# A nanobody against an archaeal OB domain

## The starting interface

The starting design is a 116-residue nanobody modelled against an OB domain-containing protein from Archaea.

Target: MANKRARRRGILKSSVQRLQVKDLKPNRPINRLDLIVLRVYPRRLIYSETYTGPVAAACGRDETGLVGIILWNEQIDLIRIGDIIRFESGWCQMRDGELVVSTGLHGKLRIIDR

Starting design: EVKLVESGGGLVQPGGSLRLSCAASGSTFTFNSMGWYRQTPGKQRDLVADIYRSGATSYGDSVKGRFTISRDNTKNTVYLQMNSLKPEDTAVYYCYGSDVFFGPYWGQGTQVTVSS

A model of the two together, with the target as the first chain:
Amino acid sequence: MANKRARRRGILKSSVQRLQVKDLKPNRPINRLDLIVLRVYPRRLIYSETYTGPVAAACGRDETGLVGIILWNEQIDLIRIGDIIRFESGWCQMRDGELVVSTGLHGKLRIIDR
Amino acid sequence: EVKLVESGGGLVQPGGSLRLSCAASGSTFTFNSMGWYRQTPGKQRDLVADIYRSGATSYGDSVKGRFTISRDNTKNTVYLQMNSLKPEDTAVYYCYGSDVFFGPYWGQGTQVTVSS
């Protein structure tokens, strides 16, 4: 029993290196995070030195909690309420006292269930 | 266009000190957060310390009390003062910076070696 549980826990942590919302910390990479999209807010145009284009906030969850999502460009139109989405090589940061997740500069966002 | 350049790495004896610097170039904007990760061969990068524009900081458990992070927002530069260095601090140290909307940006890394 204990060896099988330890191996399963180790395999799950190792093979997917996935996080749950409860494990998120700011300024950390996200190897893998799966969320159900609960809400997508209206987009805004942002003009900054690092990014010019549309941005939308969204809200998602897993079985452990809720988290904010930042979506850019084509991601905004890709995502629908009710989608199960996957972040790979994403980024977690603190914005206005709340944790938010995104693909960051180099991450990927996929729909894994609709 | 935005480039982060680390400096200050090198070889030091156990118990010694080093000061790392990381300057952003190619833009005049100020990062929302800046910080340091480190990586040993075959392992993932570990957070060493980070600091927000406001001055708020956090540290990895293994470096608390020995390392101090600071930043100069006017120079868009982050510093890591490393005291009481141990062999287990040997790693490549990577600077990062992150904006409110976009990031993170990573530096190329600087080697720190703690050995007698």
């Amino acid at each position: 029993m204990a060896n099988k549980r330890a191996r399963r826990r180790g395999i799950l942590k190792s093979s997917v290196q996935r996080l749950q919302v409860k494990d998120l910390k700011p300024n950390r990479p996200i190897n893998r995070l799966d969320l159900i999209v609960l809400r997508v807010y209206p987009r805004r145009l942002i003009y900054s030195e690092t990014y010019t284009g549309p941005v939308a906030a969204a809200c998602g969850r897993d079985e452990t909690g809720l988290v904010g999502i930042i979506l850019w460009n084509e991601q905004i139109d890709l995502i629908r309420i009710g989608d199960i989405i996957r972040f790979e090589s994403g980024w977690c940061q603190m914005r206005d006292g709340e944790l938010v997740v995104s693909t960051g500069l180099h991450g990927k966002l996929r729909i894994i269930d609709r | 266009e935005v480039k982060l350049v680390e400096s200050g790495g090198g070889l030091v004896q156990p118990g010694g000190s080093l000061r790392l610097s990381c300057a952003a170039s190619g833009s005049t904007f100020t990062f929302n957060s800046m910080g340091w990760y480190r990586q040993t061969p075959g392992k993932q990068r570990d957070l060493v310390a980070d600091i927000y524009r406001s001055g708020a900081t956090s540290y990895g458990d293994s470096v608390k009390g020995r390392f101090t992070i600071s930043r100069d927002n006017t120079k868009n530069t982050v510093y890591l003062q490393m005291n009481s260095l141990k062999p287990e601090d040997t790693a490549v140290y990577y600077c990062y910076g992150s904006d409110v909307f976009f990031g993170p940006y990573w530096g190329q890394g600087t080697q720190v070696t703690v050995s007698s």

Numbering runs sequentially along each chain, without an antibody scheme. All structures and outcomes here are computed, and none has been checked by experiment.

The binder's CDR1 lies against target Glu49 and Thr50. Binder Ser33, Tyr37, Asp50 and Tyr52 hydrogen-bond to target Asn27, while CDR3 spreads across target Trp91, Gln93, Arg95, Trp72 and Leu105. Each mutant is built from and compared with the best design so far, called the working design.

## The loops facing target Glu49 and Arg95

The first mutant is Y52K+F101G. Binder Tyr52 hydrogen-bonds to target Asn27 and rests on Met94, while binder Phe101 covers target Ile46 and Arg95. The pair yields a far looser predicted binder. No reliable pose emerges, perhaps because two aromatic surfaces disappear at once.

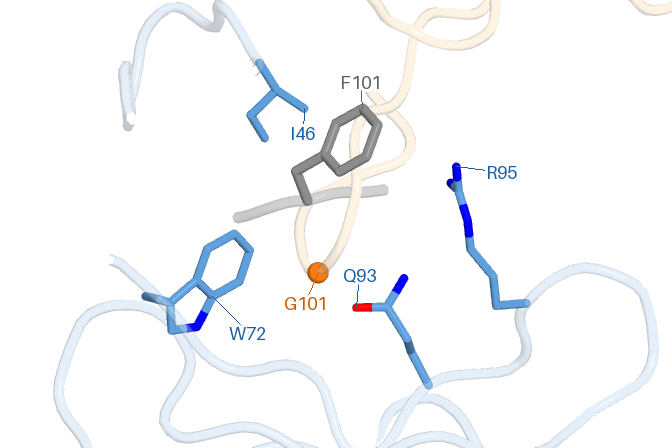
F101G near target Ile46, Trp72, Gln93 and Arg95, with the old side chain gray, the new one orange and target residues blue. The close-ups each come from a single predicted structure, whose polar contacts are dashed; only those that persist from model to model count as bonds in the text.

S27F+Y105M replaces binder Ser27, hydrogen-bonded to target Glu49, and binder Tyr105, which lies on target Thr50 and Leu105. Here the changes sharply lower predicted binding. The model cannot place the mutant with confidence, leaving it unclear whether added bulk in CDR1 or the missing CDR3 ring matters more.

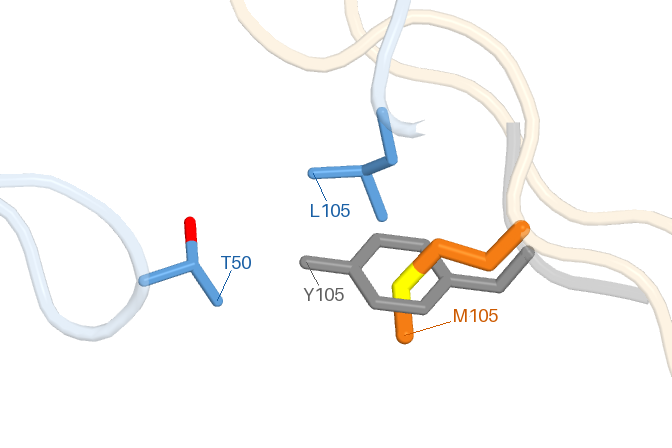
Y105M beside target Thr50 and Leu105.

In S98V+F101Y, binder Ser98 only grazes target Trp91 and Gln93, and binder Phe101 sits on target Ile46 and Arg95. The model reports improved binding, and this becomes the working design. Val98 now packs against the tryptophan, while Tyr101 keeps the ring contacts and hydrogen-bonds to target Arg44 and Arg95. Both nonpolar packing and the added hydroxyl plausibly help.

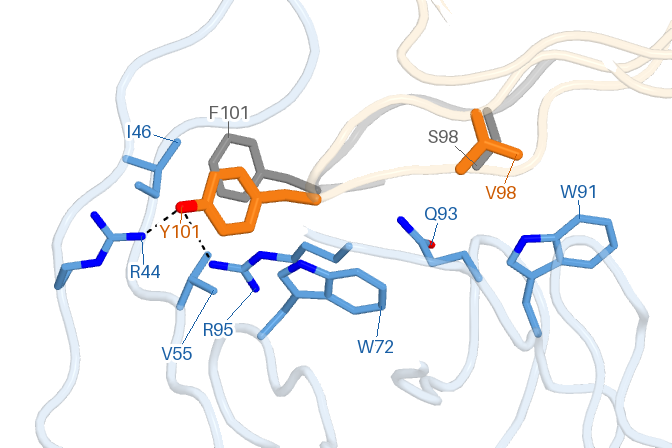
S98V+F101Y among target Arg44, Ile46, Trp91, Gln93 and Arg95.

S27G+F29Y alters CDR1, where binder Ser27 and the Phe29 backbone hydrogen-bond to target Glu49, and the Phe29 ring meets target Glu49 and Thr50. Against the working design, the mutant roughly ties on predicted affinity and is not kept. The bonds go, but Tyr29 still touches target Thr50, joined by binder Val2. Those bonds may be worth little where water competes for them.

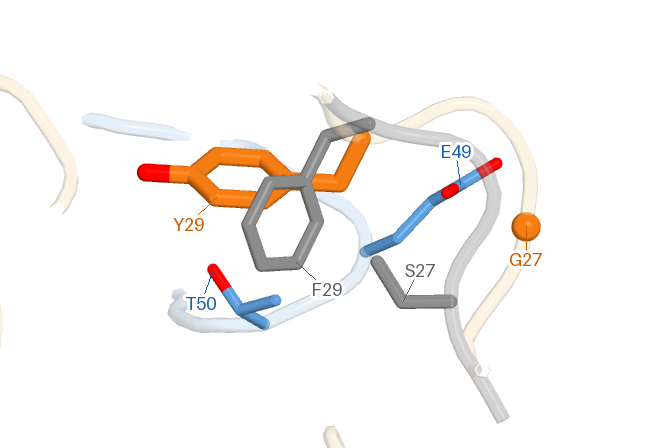
S27G+F29Y beside target Glu49 and Thr50.

T28D+Y101M removes binder Thr28, hydrogen-bonded to target Glu49, and binder Tyr101, which engages target Arg44, Ile46 and Arg95. According to the model, binding decreases. Asp28 finds no lasting partner, and binder Phe29 loses its backbone bond. Met101 reaches target Val55, Ile70 and Arg95 without hydrogen bonding. Charge repulsion near the glutamate or loss of the ring could be responsible.

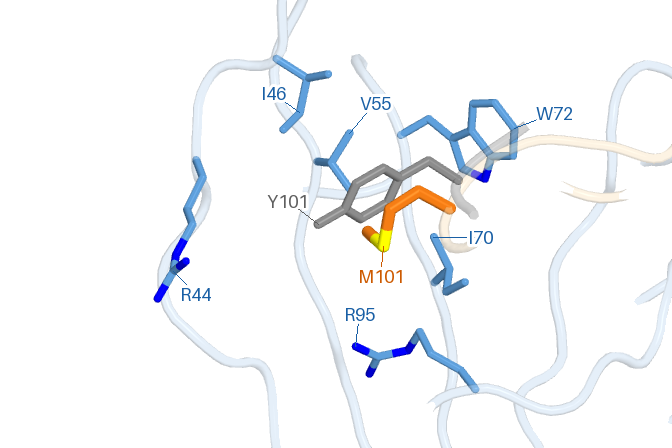
Y101M among target Arg44, Ile46, Val55, Ile70 and Arg95.

F102L+Y105L exchanges binder Phe102, lying on target Trp72 and Leu105, and binder Tyr105, lying on target Thr50 and Leu105. The result is a binder predicted to be about equivalent, and it is set aside. Leu102 contacts target Thr50, Tyr51 and Trp72, while the new binder Leu105 touches only target Leu105. Fresh packing may offset losses that include binder Gly103's backbone bond.

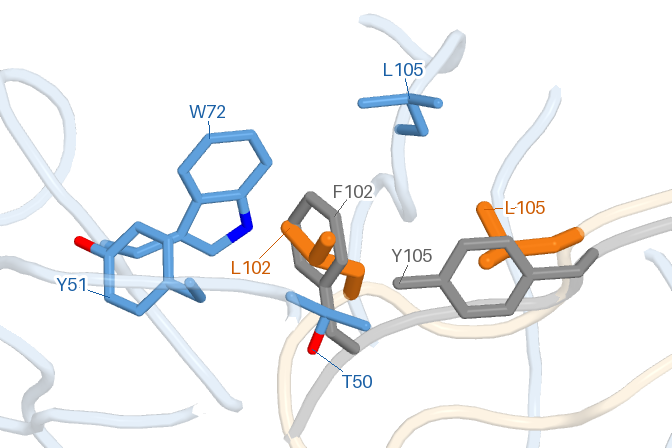
F102L+Y105L against target Thr50, Tyr51, Trp72 and Leu105.

## The target's Asn27 site and the middle of CDR3

S33E+D50S changes binder Ser33 and Asp50, both hydrogen-bonded to target Asn27. Here predicted binding falls steeply, and no dependable pose is found. Hydrogen bonds demand particular distances and angles, so lengthening one partner while shortening another probably disrupts the fit around the asparagine.

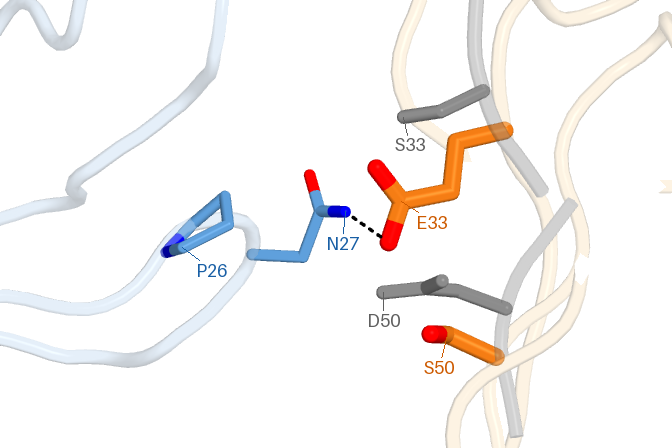
S33E+D50S near target Pro26 and Asn27.

S27D+Y52F affects binder Ser27, bonded to target Glu49, and binder Tyr52, which bonds to target Asn27 and touches Met94. Modelled binding is essentially unaltered, and the working design stays. Asp27 brings like charge near the glutamate, and Phe52 trades its hydrogen bond for packing on target Pro26 while keeping Met94. The hydroxyl at 52 appears dispensable when the ring remains.

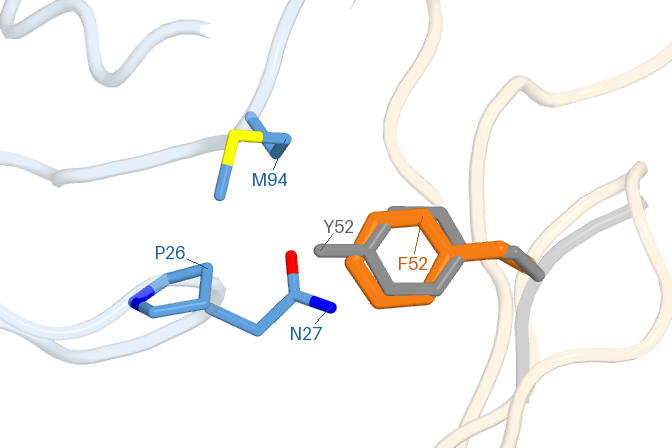
Y52F beside target Pro26, Asn27 and Met94.

T28G+F102L removes the side chain of binder Thr28, bonded to target Glu49, and revisits binder Phe102 on target Trp72 and Leu105. This mutant wins on predicted affinity and becomes the working design. Gly28 hardly meets the target and binder Gly103 loses its backbone bond, but Leu102 fits among target Thr50, Tyr51, Trp72 and Leu105. That broader packing may help, although F102L brings no net gain alongside Y105L, so it cannot take sole credit.

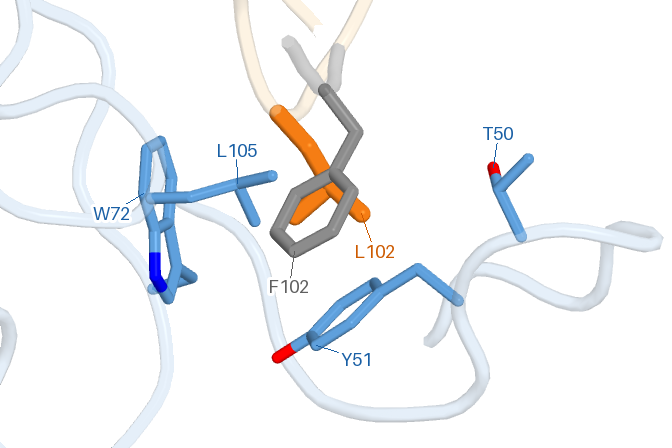
F102L among target Thr50, Tyr51, Trp72 and Leu105.

In Y96F+V100E, binder Tyr96 lies against target Asn27 and Trp91, while binder Val100 touches target Arg95 and bonds through its backbone to Gln93. According to the model, binding increases, and both changes are carried forward. Phe96 preserves the ring contacts. Glu100 adds a salt bridge to target Arg95, despite the nearby target Asp96, and binder Leu102 gains a backbone bond to target Leu105. Charge pairing is a plausible contributor.

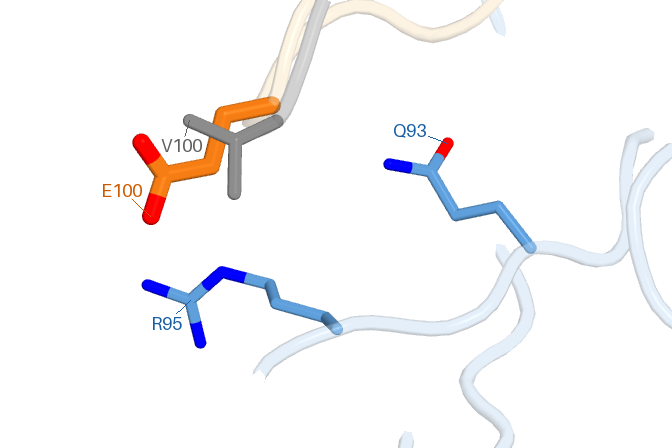
V100E beside target Gln93 and Arg95.

## CDR3 along target Trp91 and Gln93

F96K+E100D alters the same positions, with binder Phe96 on target Asn27 and Trp91 and binder Glu100 paired with target Arg95. The changes yield a much looser predicted binder. Lys96 touches only the tryptophan, and Asp100 keeps the backbone bond but loses the salt bridge, probably for lack of reach. Binder Asp50 also switches from target Asn27 to Arg28, suggesting a shifted interface.

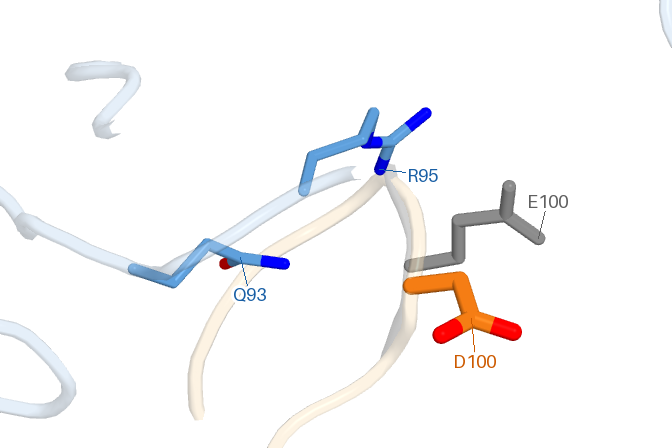
E100D beside target Gln93 and Arg95.

V98A+D99R replaces binder Val98, packed against target Trp91 and Gln93, and binder Asp99, which hydrogen-bonds to target Thr50 and, through its backbone, Gln93. Here predicted binding drops heavily. Ala98 scarcely reaches its neighbours, Arg99 bonds to target Ser48 instead of Thr50, and binder Leu102 loses its backbone bond. Thinner packing and a long, oppositely charged side chain may both unsettle the loop.

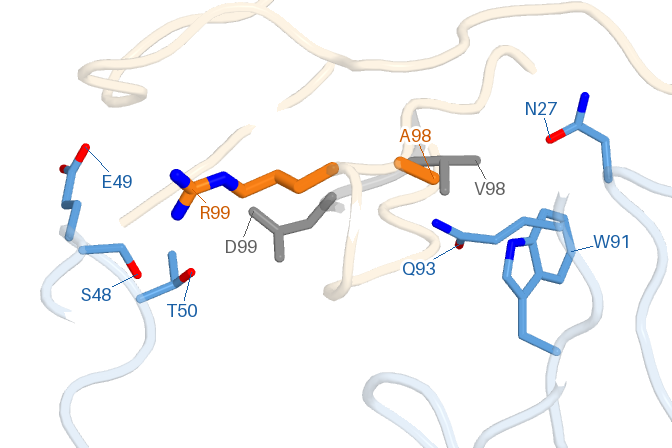
V98A+D99R near target Ser48, Thr50, Trp91 and Gln93.

G28M+P104S changes binder Gly28, which just brushes target Glu49, and binder Pro104, which rests on target Trp91. The model reports impaired binding. Met28 and Ser104 make much the same contacts as before, so these do not explain the result. Glycine permits unusual backbone shapes and proline restricts motion, and either property might matter.

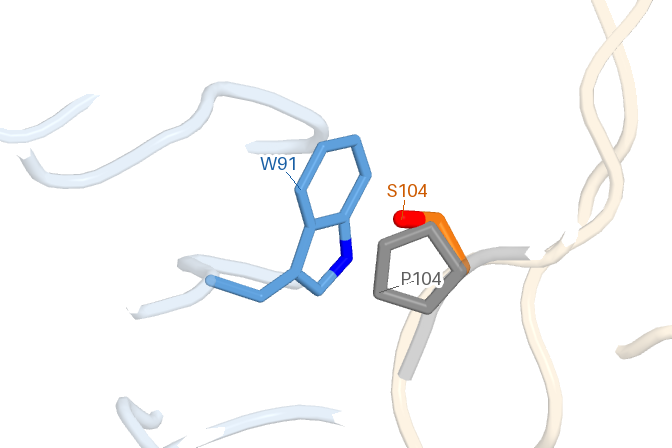
P104S against target Trp91.

In N32F+F96I, binder Asn32 hydrogen-bonds to the backbone of target Met94, and binder Phe96 spans target Asn27 and Trp91. The mutant loses by a wide margin on predicted affinity. Phe32 holds no stable contact, Ile96 retains only the tryptophan, and binder Ser33 lets go of target Asn27. Losing a polar anchor together with a flat ring probably loosens this whole region.

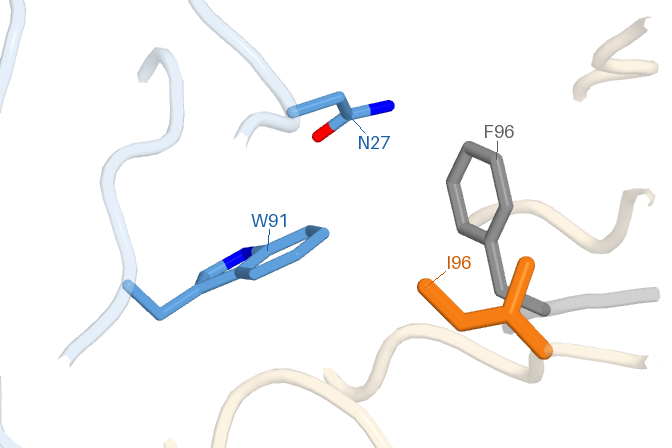
F96I near target Asn27 and Trp91.

## CDR3 between target Ile46 and Leu105

F29L+Y101G trims binder Phe29, on target Glu49 and Thr50, and binder Tyr101, which by now lies on target Ile46 and Val55. According to the model, binding decreases. Leu29 keeps only the glutamate contact. Gly101 forms a backbone bond to target Gln93, while binder Asp99 and Glu100 lose theirs. The loop seems to rearrange once the ring is gone.

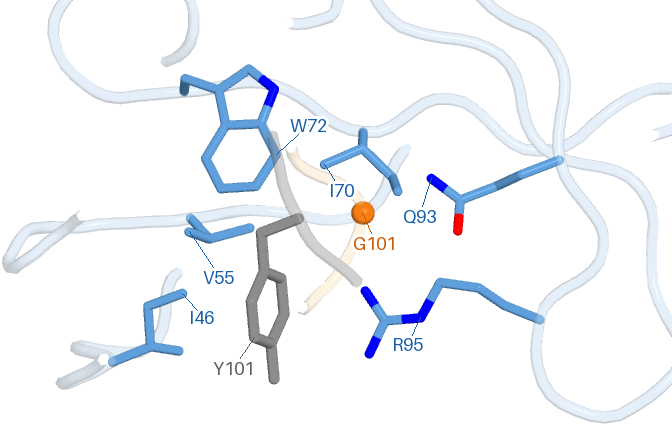
Y101G among target Ile46, Val55, Gln93 and Arg95.

L102I+P104G alters binder Leu102, nestled among target Thr50, Tyr51, Trp72 and Leu105, and binder Pro104 on target Trp91. The pair yields a far looser predicted binder. Ile102 keeps the same neighbours but loses the backbone bond to target Leu105, and Gly104 only skims the surface. Branching close to the backbone, or extra flexibility, may disfavor the bound loop shape.

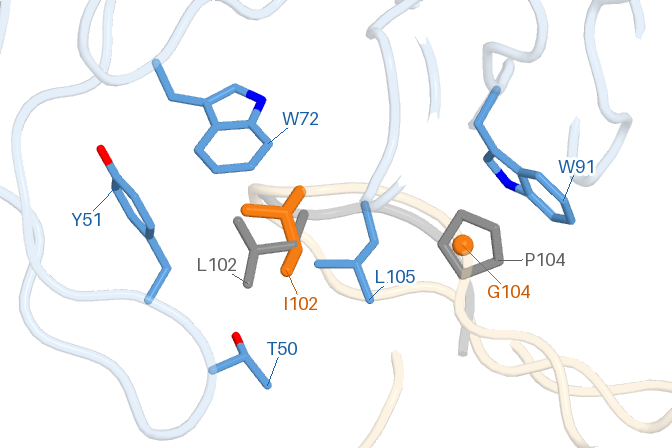
L102I+P104G near target Tyr51, Trp72, Trp91 and Leu105.

F96L+P104F changes binder Phe96 and Pro104, both in contact with target Trp91, the former also with Asn27. Here predicted binding falls sharply, with no trustworthy pose. Leucine may be a poor substitute for the flat ring at 96, and phenylalanine may crowd the space that proline fills.

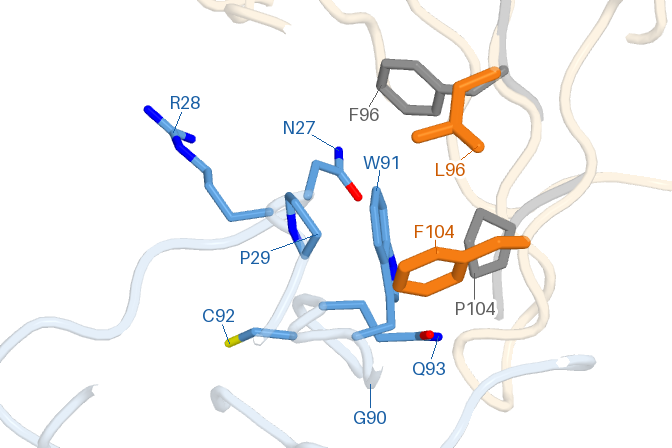
F96L+P104F overlaid on the working design's pose, near target Asn27, Pro29, Trp91 and Gln93.

Y101W+G103K enlarges binder Tyr101, on target Ile46 and Val55, and binder Gly103, in glancing contact with target Trp91 and Gln93. The model reports severely impaired binding and settles on no clear pose. The loop may lack room for the added bulk at either position.

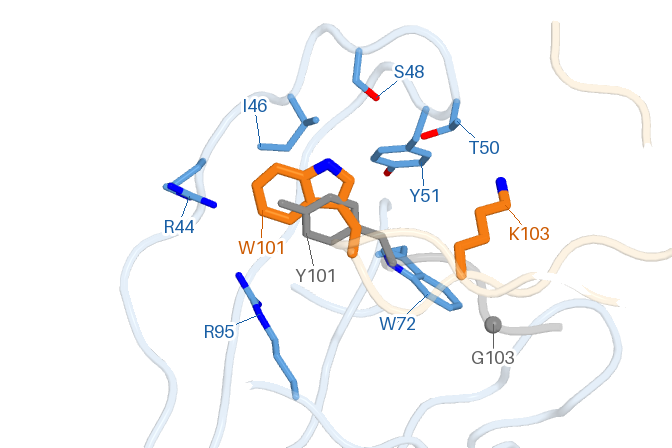
Y101W+G103K near target Arg44, Ile46, Tyr51, Trp72 and Arg95.

D50N+Y101R replaces binder Asp50, hydrogen-bonded to target Asn27, and binder Tyr101, against target Ile46 and Val55. The mutant loses heavily on predicted affinity, and its placement is uncertain. Both changes make the binder more positive near the target's Arg28, Arg44 and Arg95, so unfavorable electrostatics is a reasonable guess.

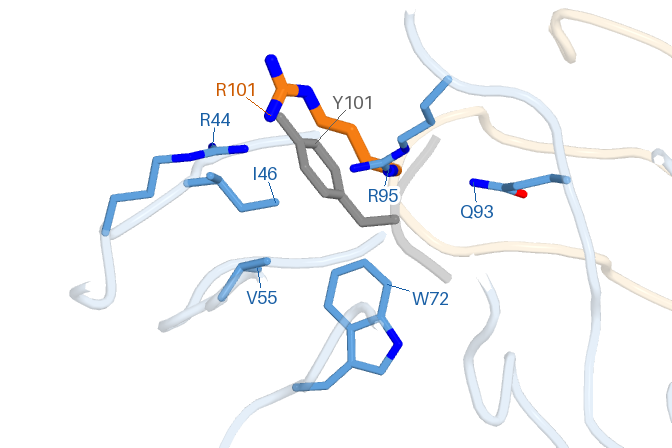
Y101R among target Arg44, Ile46, Val55 and Arg95.

## What the target asks of a binder

The best design overall carries T28G+Y96F+S98V+V100E+F101Y+F102L. Its modelled interface is confident, and it is predicted to bind far better than the start.

Final design: EVKLVESGGGLVQPGGSLRLSCAASGSGFTFNSMGWYRQTPGKQRDLVADIYRSGATSYGDSVKGRFTISRDNTKNTVYLQMNSLKPEDTAVYYCFGVDEYLGPYWGQGTQVTVSS

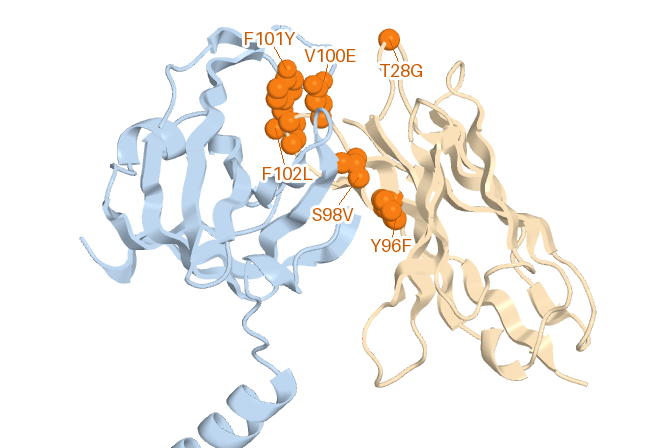
The whole final complex, with the target pale blue, the binder pale orange and side chains that differ from the start as orange spheres.

Because changes come in pairs, single-position preferences remain inferences. The predictions favor a CDR3 that covers the target's nonpolar patches: an aromatic ring at binder position 96, valine at 98 and proline at 104 against target Trp91, tyrosine at 101 over target Ile46 and Val55, and leucine at 102 beside target Tyr51, Trp72 and Leu105. They also favor Asp99 bonding to target Thr50, and a glutamate at 100 long enough to reach target Arg95.

Outside CDR3, they favor keeping binder Asn32 by the target's Met94 backbone, Ser33 and Asp50 around target Asn27, and a ring at 52. Hydrogen bonds to target Glu49 appear expendable, and glycine suits binder position 28. The features to avoid, by these predictions, are new positive charges in CDR3 or at 52, an aliphatic residue at 96, extra bulk at 101 or 103, and loss of the ring at 101 or the proline at 104.